The target is peptidase inhibitor family I36, possibly a single domain of the protein.

Target sequence: MFIPRTKIRGAATAAAMAATLIGLGAGTAGAADWPPLQEGGYLYAGSNGSGTVTAVDLDDLGTCHTPSRASLSIQIVSGSRSVVVYSGAGCTGASWASGSLAQSNLPWAALSYRVVPA

Starting nanobody, numbered sequentially along the chain: DVQLVESGGGLVQPGGSLRLSCAASGRTFSITAMGWFRQAPGKEREFVVAIFRSGTTYDAVSLEGRFTISRDNAKNTVYLQINSLRPEDTAVYYCASEVDLGYYGGGYRGKYSYWGQGTLVTVSS

Folding the sequences together gives this model.
Amino acid sequence: MFIPRTKIRGAATAAAMAATLIGLGAGTAGAADWPPLQEGGYLYAGSNGSGTVTAVDLDDLGTCHTPSRASLSIQIVSGSRSVVVYSGAGCTGASWASGSLAQSNLPWAALSYRVVPA
Amino acid sequence: DVQLVESGGGLVQPGGSLRLSCAASGRTFSITAMGWFRQAPGKEREFVVAIFRSGTTYDAVSLEGRFTISRDNAKNTVYLQINSLRPEDTAVYYCASEVDLGYYGGGYRGKYSYWGQGTLVTVSS
């Protein structure tokens, strides 16, 4: 059974994002449970946009970031930026690029990332 | 790879409407999202609206719902409906597609953006 999604505006509820949600109920209902998309880059500790979120500074080009938690999924809406994630810390190991418009589970747990032009 | 051709740009009056088209060809089965961006002179390209393979759509909040994307899967075409046009909407409008090249796409694996050549929309009284 499809769970159809209607148009969702990109920001509007920013106040809810300021209080980091602790990921109760992560992944309990298929892929349709992603958070609403909004402009920006967001890495998630769990699948399907679940768990602790890392807000990516899309203006910080080239800098390698190694968050305290691995990431398993990403949402990105950007006009000119892509996020490259890496399987190892310090932007080492295998790499995977998000593109500028993505809602995707990562191919493996990503320990680090950097922002590049899209 | 994917090729994108935009059409439908032109000169319109404030308050008017316009519909842009973007036809995709090539590896269209691998497209995971398509969207519209725009670039005014001297500005960075900015997000307007996107549609994902699932059919879910998203639009930039700053555009106040005046921009709507739709898709015709049989033609591999997305449309941008622009309503209540304002002079500040003057820009080159670019179609973009995100393509999943899978595990073996040279360089980085993952998703890659392909862009059309753009179509100019001019809004003036």
């Amino acid at each position: 059974m499809f769970i159809p999604r209607t148009k969702i505006r990109g920001a509007a509820t920013a106040a809810a994002m300021a209080a980091t949600l602790i990921g109760l109920g992560a992944g309990t209902a298929g892929a349709a449970d992603w958070p609403p998309l909004q402009e920006g880059g967001y890495l998630y500790a769990g699948s399907n946009g679940s768990g602790t979120v890392t807000a990516v500074d899309l203006d910080d080009l080239g800098t390698c970031h190694t968050p305290s938690r691995a990431s398993l999924s990403i949402q990105i809406v950007s006009g000119s930026r892509s996020v490259v994630v890496y399987s190892g810390a310090g932007c080492t190991g295998a790499s995977w690029a998000s593109g500028s418009l993505a809602q995707s589970n990562l191919p493996w747990a990503a320990l680090s990332y950097r922002v590049v032009p899209a | 790879d994917v090729q994108l051709v935009e059409s439908g740009g032109g000169l319109v009056q404030p308050g008017g409407s316009l519909r842009l088209s973007c036809a995709a060809s090539g590896r269209t089965f691998s497209i995971t999202a398509m969207g519209w961006f725009r670039q005014a002179p001297g500005k960075e390209r900015e997000f307007v609206v996107a549609i994902f393979r699932s059919g879910t759509t998203y639009d930039a909040v700053s555009l106040e719902g005046r921009f709507t994307i739709s898709r015709d899967n049989a033609k591999n075409t997305v449309y941008l409906q622009i309503n209540s046009l304002r002079p500040e909407d003057t820009a080159v409008y670019y179609c973009a597609s995100e393509v999943d090249l899978g595990y073996y796409g040279g360089g980085y694996r993952g998703k890659y953006s392909y862009w059309g050549q753009g179509t100019l929309v001019t809004v003036s009284s």

All structures and effects described here were computed, and none has been confirmed by experiment.

## Mutant 1: K111F

With K111F, predicted binding came out stronger than for the starting design. In the binder's CDR3, K111 had made a main-chain hydrogen bond to target A97. Phenylalanine kept that bond and also settled against target W96, S98, A102 and S104. The ring probably covered this uncharged patch better than a flexible, charged lysine could. The mutant became the running best.

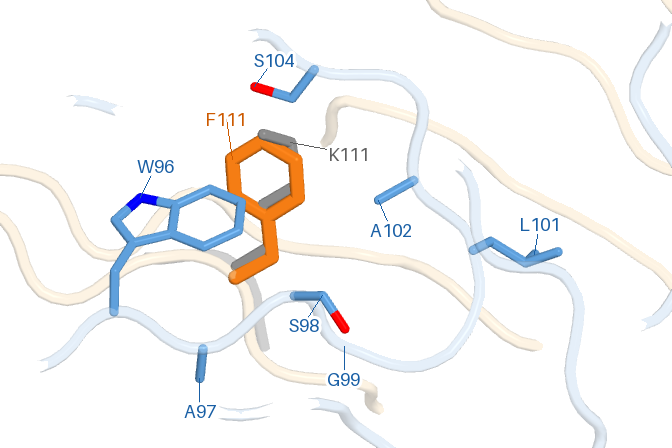
K111F near target W96, A97, S98, A102 and S104, with the old side chain gray, the new one orange and target residues blue. The close-ups each come from a single predicted structure, whose polar contacts are dashed; the description keeps to bonds found in a majority of the models.

## Mutant 2: A50K/Y58F

When the binder took on A50K/Y58F, its predicted engagement with the target was severely impaired. In CDR2, A50 had rested against target L101 and Y58 against target L37. The mutant could not be placed reliably, so its contacts are unknown. A long, charged lysine beside leucine is a plausible cause, although the two mutations were not separated here. Both were dropped.

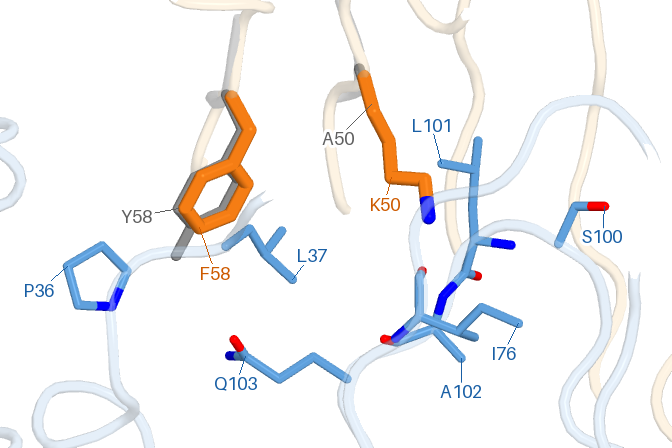
A50K/Y58F laid onto the earlier pose, near target P36, L37, L101 and Q103.

## Mutant 3: G55L/E98D

As for G55L/E98D, modelled binding got much worse. Binder G55, in CDR2, had only grazed target R5. Binder E98, in CDR3, had lain along target G99, S100 and L101 and hydrogen-bonded to the S100 backbone. No dependable complex emerged. The shorter aspartate may have failed to reach that backbone, but the added leucine could also have contributed. Neither was kept.

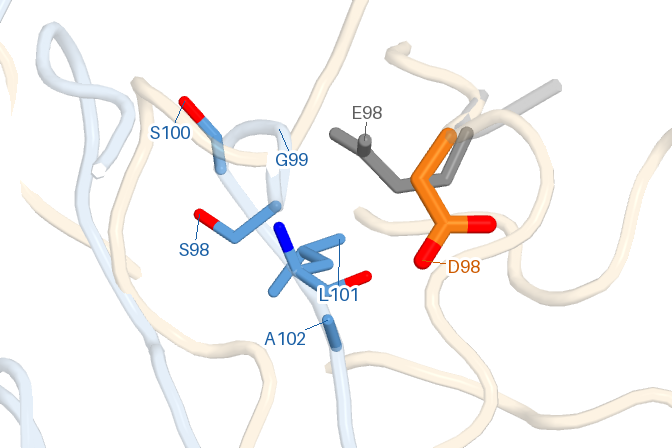
E98D laid onto the earlier pose, beside target G99, S100 and L101.

## Mutant 4: T32V/F111K

Given T32V/F111K, the mutant was expected to fall far short of the running best. Binder position 32, in CDR1, had no lasting contact with either side chain. The restored lysine kept the A97 bond, touched W96 and hydrogen-bonded to S104 on the target, but lost the ring's packing with S98 and A102. Binder Y108 also left target P107. Reversing the earlier gain probably explained much of the decline, and the pair was discarded.

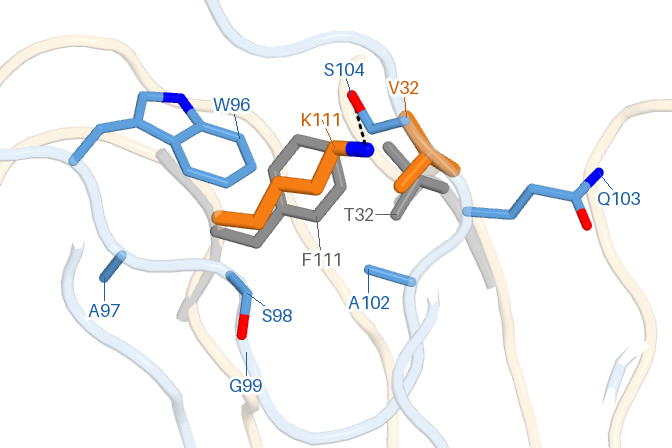
T32V/F111K, with target W96, A97, S98, A102 and S104.

## Mutant 5: G35M/G55W

With G35M/G55W, predicted binding came out weaker than for the running best. Both binder glycines had been at the margin of contact. Now M35, in CDR1, pressed against target L101, and W55 against target R5. However, binder F47, A50 and F52 lost their packing with target E39, L101 and A102, respectively. The added bulk seems to have bought new contacts at the expense of established ones. The running best stood.

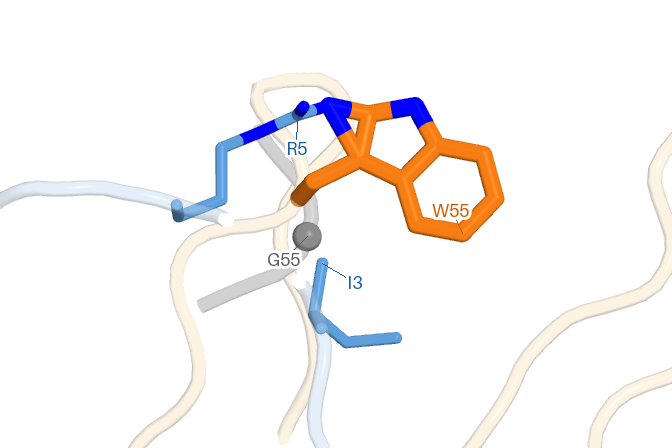
G55W beside target I3 and R5.

## Mutant 6: T32I

Once the binder carried T32I, its predicted engagement with the target was enhanced. Neither threonine nor isoleucine touched the target consistently. The binder moved to a somewhat different position, and its E98 stopped packing against target S100. These contacts do not explain the gain, which may have arisen indirectly through the shape of CDR1. T32I joined K111F in the running best.

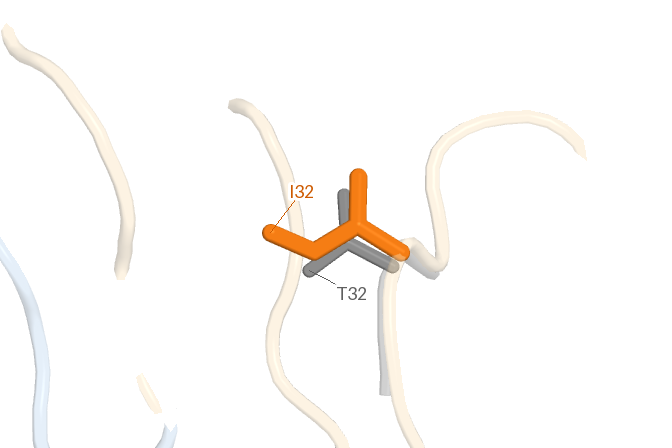
T32I, with no target residue close enough to be drawn.

## Mutant 7: R109P

In the case of R109P, modelled binding got much worse. Binder R109, in CDR3, had shared a main-chain hydrogen bond with target A97, and the mutant yielded no trustworthy pose. Proline restricts the backbone and may have suited the loop poorly in this particular sequence, but there were no new contacts to test that idea against. The mutation was set aside.

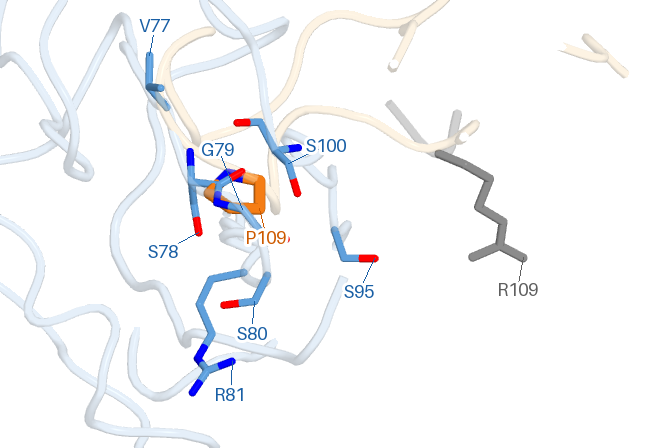
R109P laid onto the earlier pose, with target V77, S78, G79, S95 and S100.

## Mutant 8: M34D/F52V

Given M34D/F52V, the mutant was expected to bind far less well than the running best. In CDR2, F52 had contacted target L37, A102 and Q103, whereas the smaller valine held none of them. Binder position 34 remained barely within reach of target L101. The binder shifted, and its E98 lost a hydrogen bond to the L101 backbone. Removing the ring probably hurt, as might putting a charge at position 34, which usually faces the nanobody core. Neither mutation was retained.

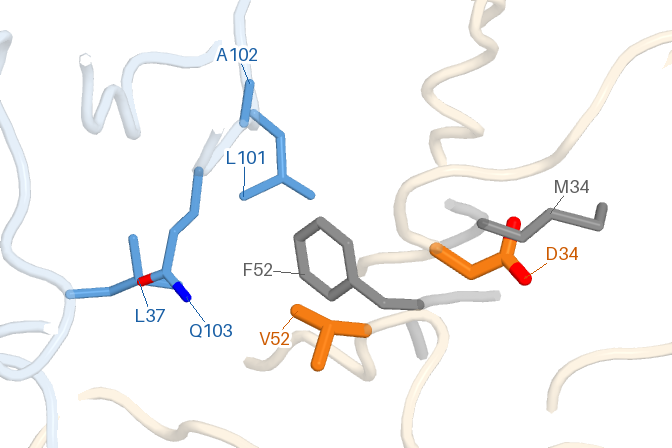
M34D/F52V near target L37, L101, A102 and Q103.

## Mutant 9: F52Y

With F52Y, predicted binding came out about equal to the running best. In a shifted pose, tyrosine still met target L37 and Q103, though no longer A102. An aromatic ring thus appeared to do the main work here, with no evident benefit from the hydroxyl. The running best kept phenylalanine.

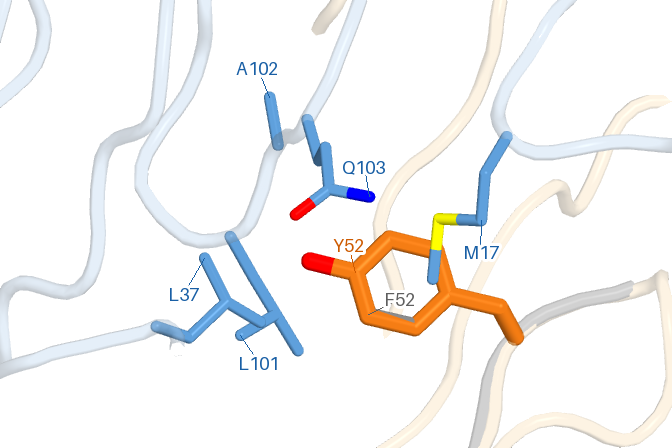
F52Y with the old binder laid onto the new pose, near target L37, A102 and Q103.

## Mutant 10: Y58H/F111Q

When the binder took on Y58H/F111Q, its predicted engagement was impaired. Binder Y58 had by now been touching target P36 and L37 and hydrogen-bonding to Q103, but histidine kept only L37. Binder Q111 retained target W96 and A97 and added a main-chain bond to G99, while losing the packing with S98, A102 and S104. Binder R45 gained a bond to the target G79 backbone. The new hydrogen bonds apparently did not make up for what the two original rings had supplied, and the pair was dropped.

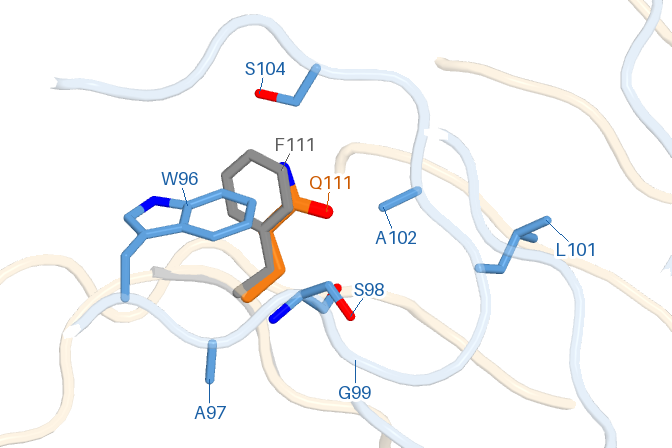
F111Q among target W96, A97, S98, G99, A102 and S104.

## Mutant 11: G110R/S113G

As for G110R/S113G, modelled binding got much worse, with no credible placement on the target. In CDR3, G110 had skimmed target W96 and A97, and S113 had hydrogen-bonded to the target S100 backbone. Arginine may have crowded the strand or disfavored a bend that glycine allows, while S113G removed a hydroxyl. Either could have been responsible, and neither was carried forward.

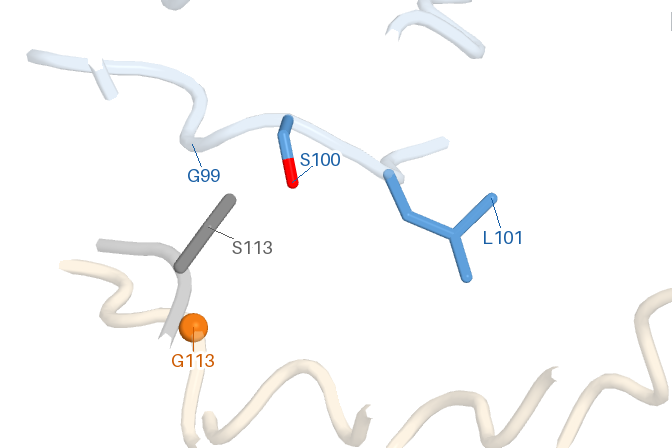
S113G beside target G99, S100 and L101.

## Mutant 12: Y58F/F111H

Given Y58F/F111H, the mutant was expected to fall short of the running best. Binder F58 kept target L37 and traded P36 and the Q103 bond for Q38 and V77. Binder H111 held target W96, A97 and S98, adding a bond to the S98 backbone, but missed A102 and S104. As the binder repositioned, its R45 and W115 left target G79, and its E98 exchanged a bond to the target L101 backbone for one to S100. The smaller, more polar ring covered less of the patch, though its share of the loss was unclear. The running best was unchanged.

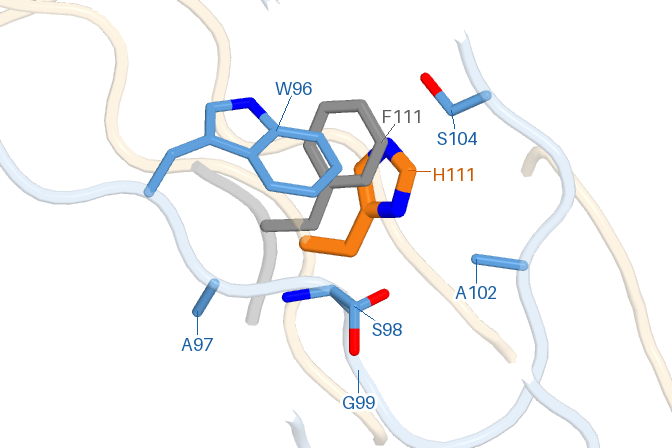
F111H near target W96, A97, S98, A102 and S104.

## Mutant 13: F111P

With F111P, predicted binding came out far weaker than for the running best, and no reliable complex was found. Proline removed both the ring that had covered target W96, S98, A102 and S104 and the backbone NH available for pairing. It may therefore have disturbed the bond to target A97, which every other residue tried here had preserved. F111 stayed.

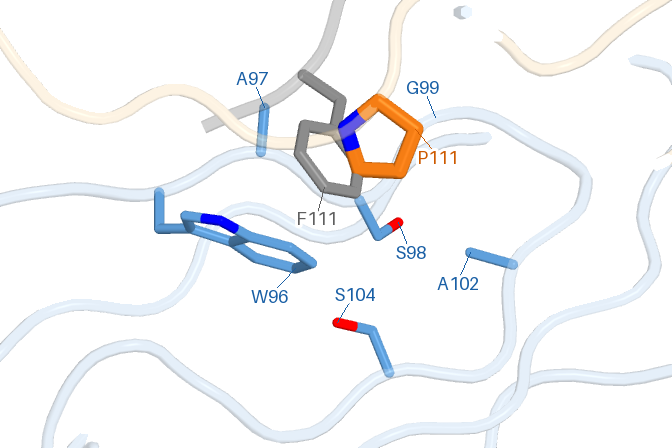
F111P with target W96, A97, S98, A102 and S104.

## Mutant 14: Y58F

When the binder carried Y58F alone, its predicted engagement was impaired. The ring again met target L37, Q38 and V77, giving up P36 and the hydrogen bond to Q103. The pose changed, and binder R45 lost its packing with target G79. Since only a hydroxyl had been removed, that group probably helped hold the binder in register through Q103. This mutation might by itself account for the decline of mutant 12. Tyrosine was retained.

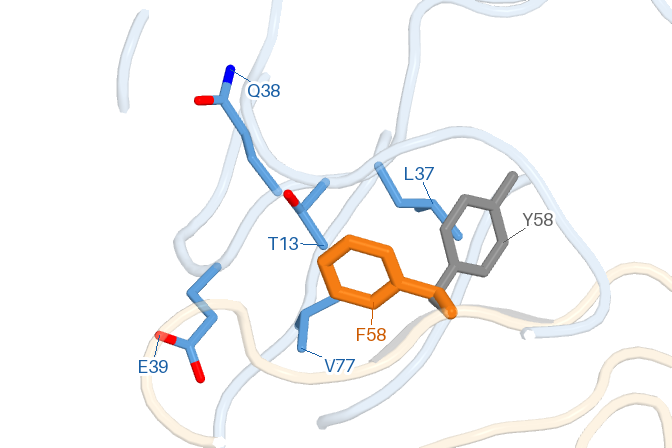
Y58F with the old binder laid onto the new pose, near target L37, Q38 and V77.

## Mutant 15: S54D/R109L

In the case of S54D/R109L, modelled binding got better. Binder position 54, in CDR2, made no persistent contact before or after, and L109 kept the main-chain bond to target A97 that arginine had made. The binder sat somewhat differently, but the contacts offer no explanation and do not show which mutation helped. Both entered the running best.

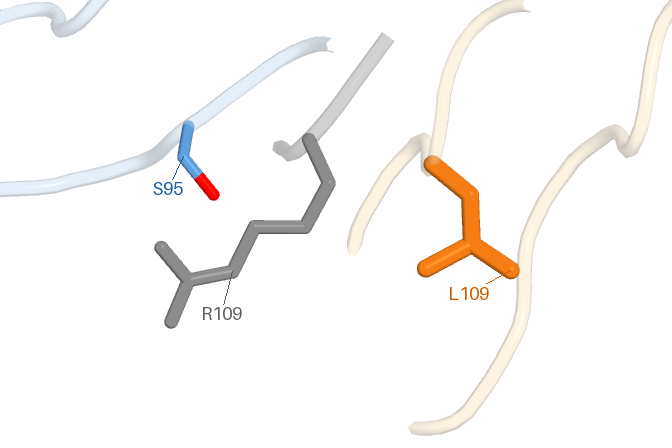
R109L near target S95.

## Mutant 16: L109P/Y112I

Given L109P/Y112I, the mutant was expected to surpass the running best. Binder P109 preserved the main-chain bond to target A97, presumably through its carbonyl, since proline has no NH to donate. Position 112, also in CDR3, stayed out of regular contact. Proline had fared badly in mutant 7, so its effect seems to depend on the surrounding sequence, which now differed at binder positions 54 and 112. A better-organized loop is one possible reason for the gain, though neither mutation can be credited alone. Both were carried forward.

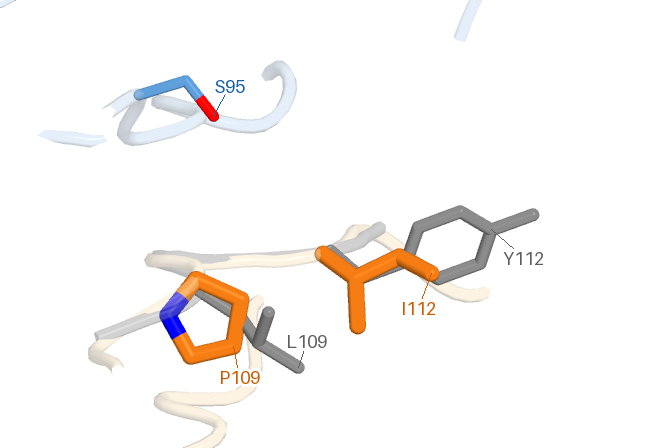
L109P/Y112I, with target S95.

## Mutant 17: Y108T

With Y108T, predicted binding came out weaker than for the running best. In CDR3, Y108 had spanned target W96 and P107. Threonine lay along target S95, W96 and A97 but did not reach P107, while binder F111 gained a main-chain bond to target G99. Aromatic packing against tryptophan and proline was apparently worth more than these replacements. Y108 was kept.

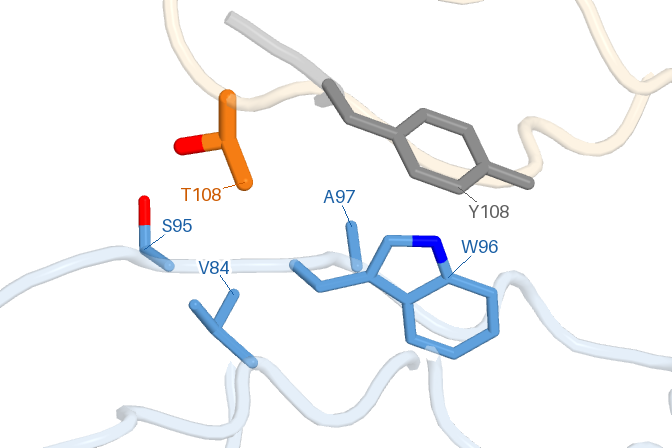
Y108T with the old binder laid onto the new pose, near target V84, S95, W96 and A97.

## Mutant 18: G35D

When the binder took on G35D, its predicted engagement was severely impaired, and its position on the target became uncertain. Binder G35 had been just within reach of target L101. Aspartate probably brought both bulk and a poorly solvated charge into the space beside that leucine. The mutation was discarded.

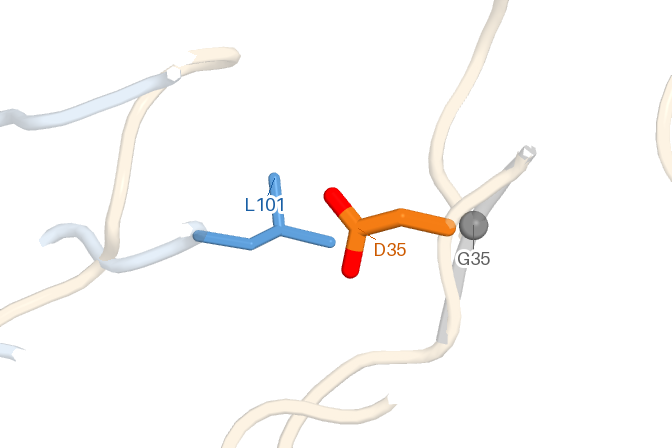
G35D laid onto the earlier pose, beside target L101.

## The overall best design

Mutant 16 was the overall best, differing from the start by T32I/S54D/R109P/K111F/Y112I. Its interface was modelled with confidence, and its predicted binding was far stronger than that of the starting design.

Final sequence: DVQLVESGGGLVQPGGSLRLSCAASGRTFSIIAMGWFRQAPGKEREFVVAIFRDGTTYDAVSLEGRFTISRDNAKNTVYLQINSLRPEDTAVYYCASEVDLGYYGGGYPGFISYWGQGTLVTVSS

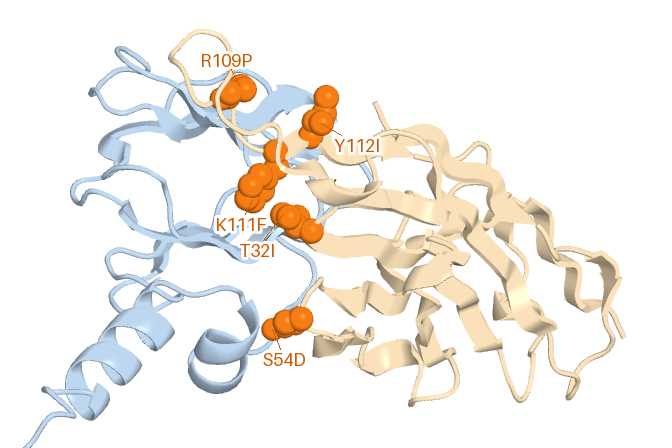
The whole final complex, with the target pale blue, the binder pale orange and side chains that differ from the start as orange spheres.

## What the target wants from a binder

The predictions favored a CDR3 that paired with the target backbone at A97, through binder positions 109 and 111, and covered the neighboring surface with aromatic rings. Phenylalanine was the best residue tried at binder 111, facing target W96, S98, A102 and S104, and binder Y108 bridged target W96 and P107. Binder E98 and S113 hydrogen-bonded to the target backbone around S100, and mutants that shortened them fared badly, although each carried a second mutation.

In CDR2, the predictions favored phenylalanine or tyrosine at 52 and tyrosine at 58, both against target L37 and Q103. Target L101 was accommodated by small binder residues: A33, G35 and A50. Framework residues F37, R45, F47 and W115 together covered target E39 and V77 to G79, but were never varied. Binder I32, D54 and I112 accompanied gains without lasting contacts, and only I32 was tested alone.

The predictions argued against bulk or charge beside target L101, against replacing the interface rings with smaller or more polar side chains, and against proline at binder 111. Proline at binder 109 was favored only alongside D54 and I112.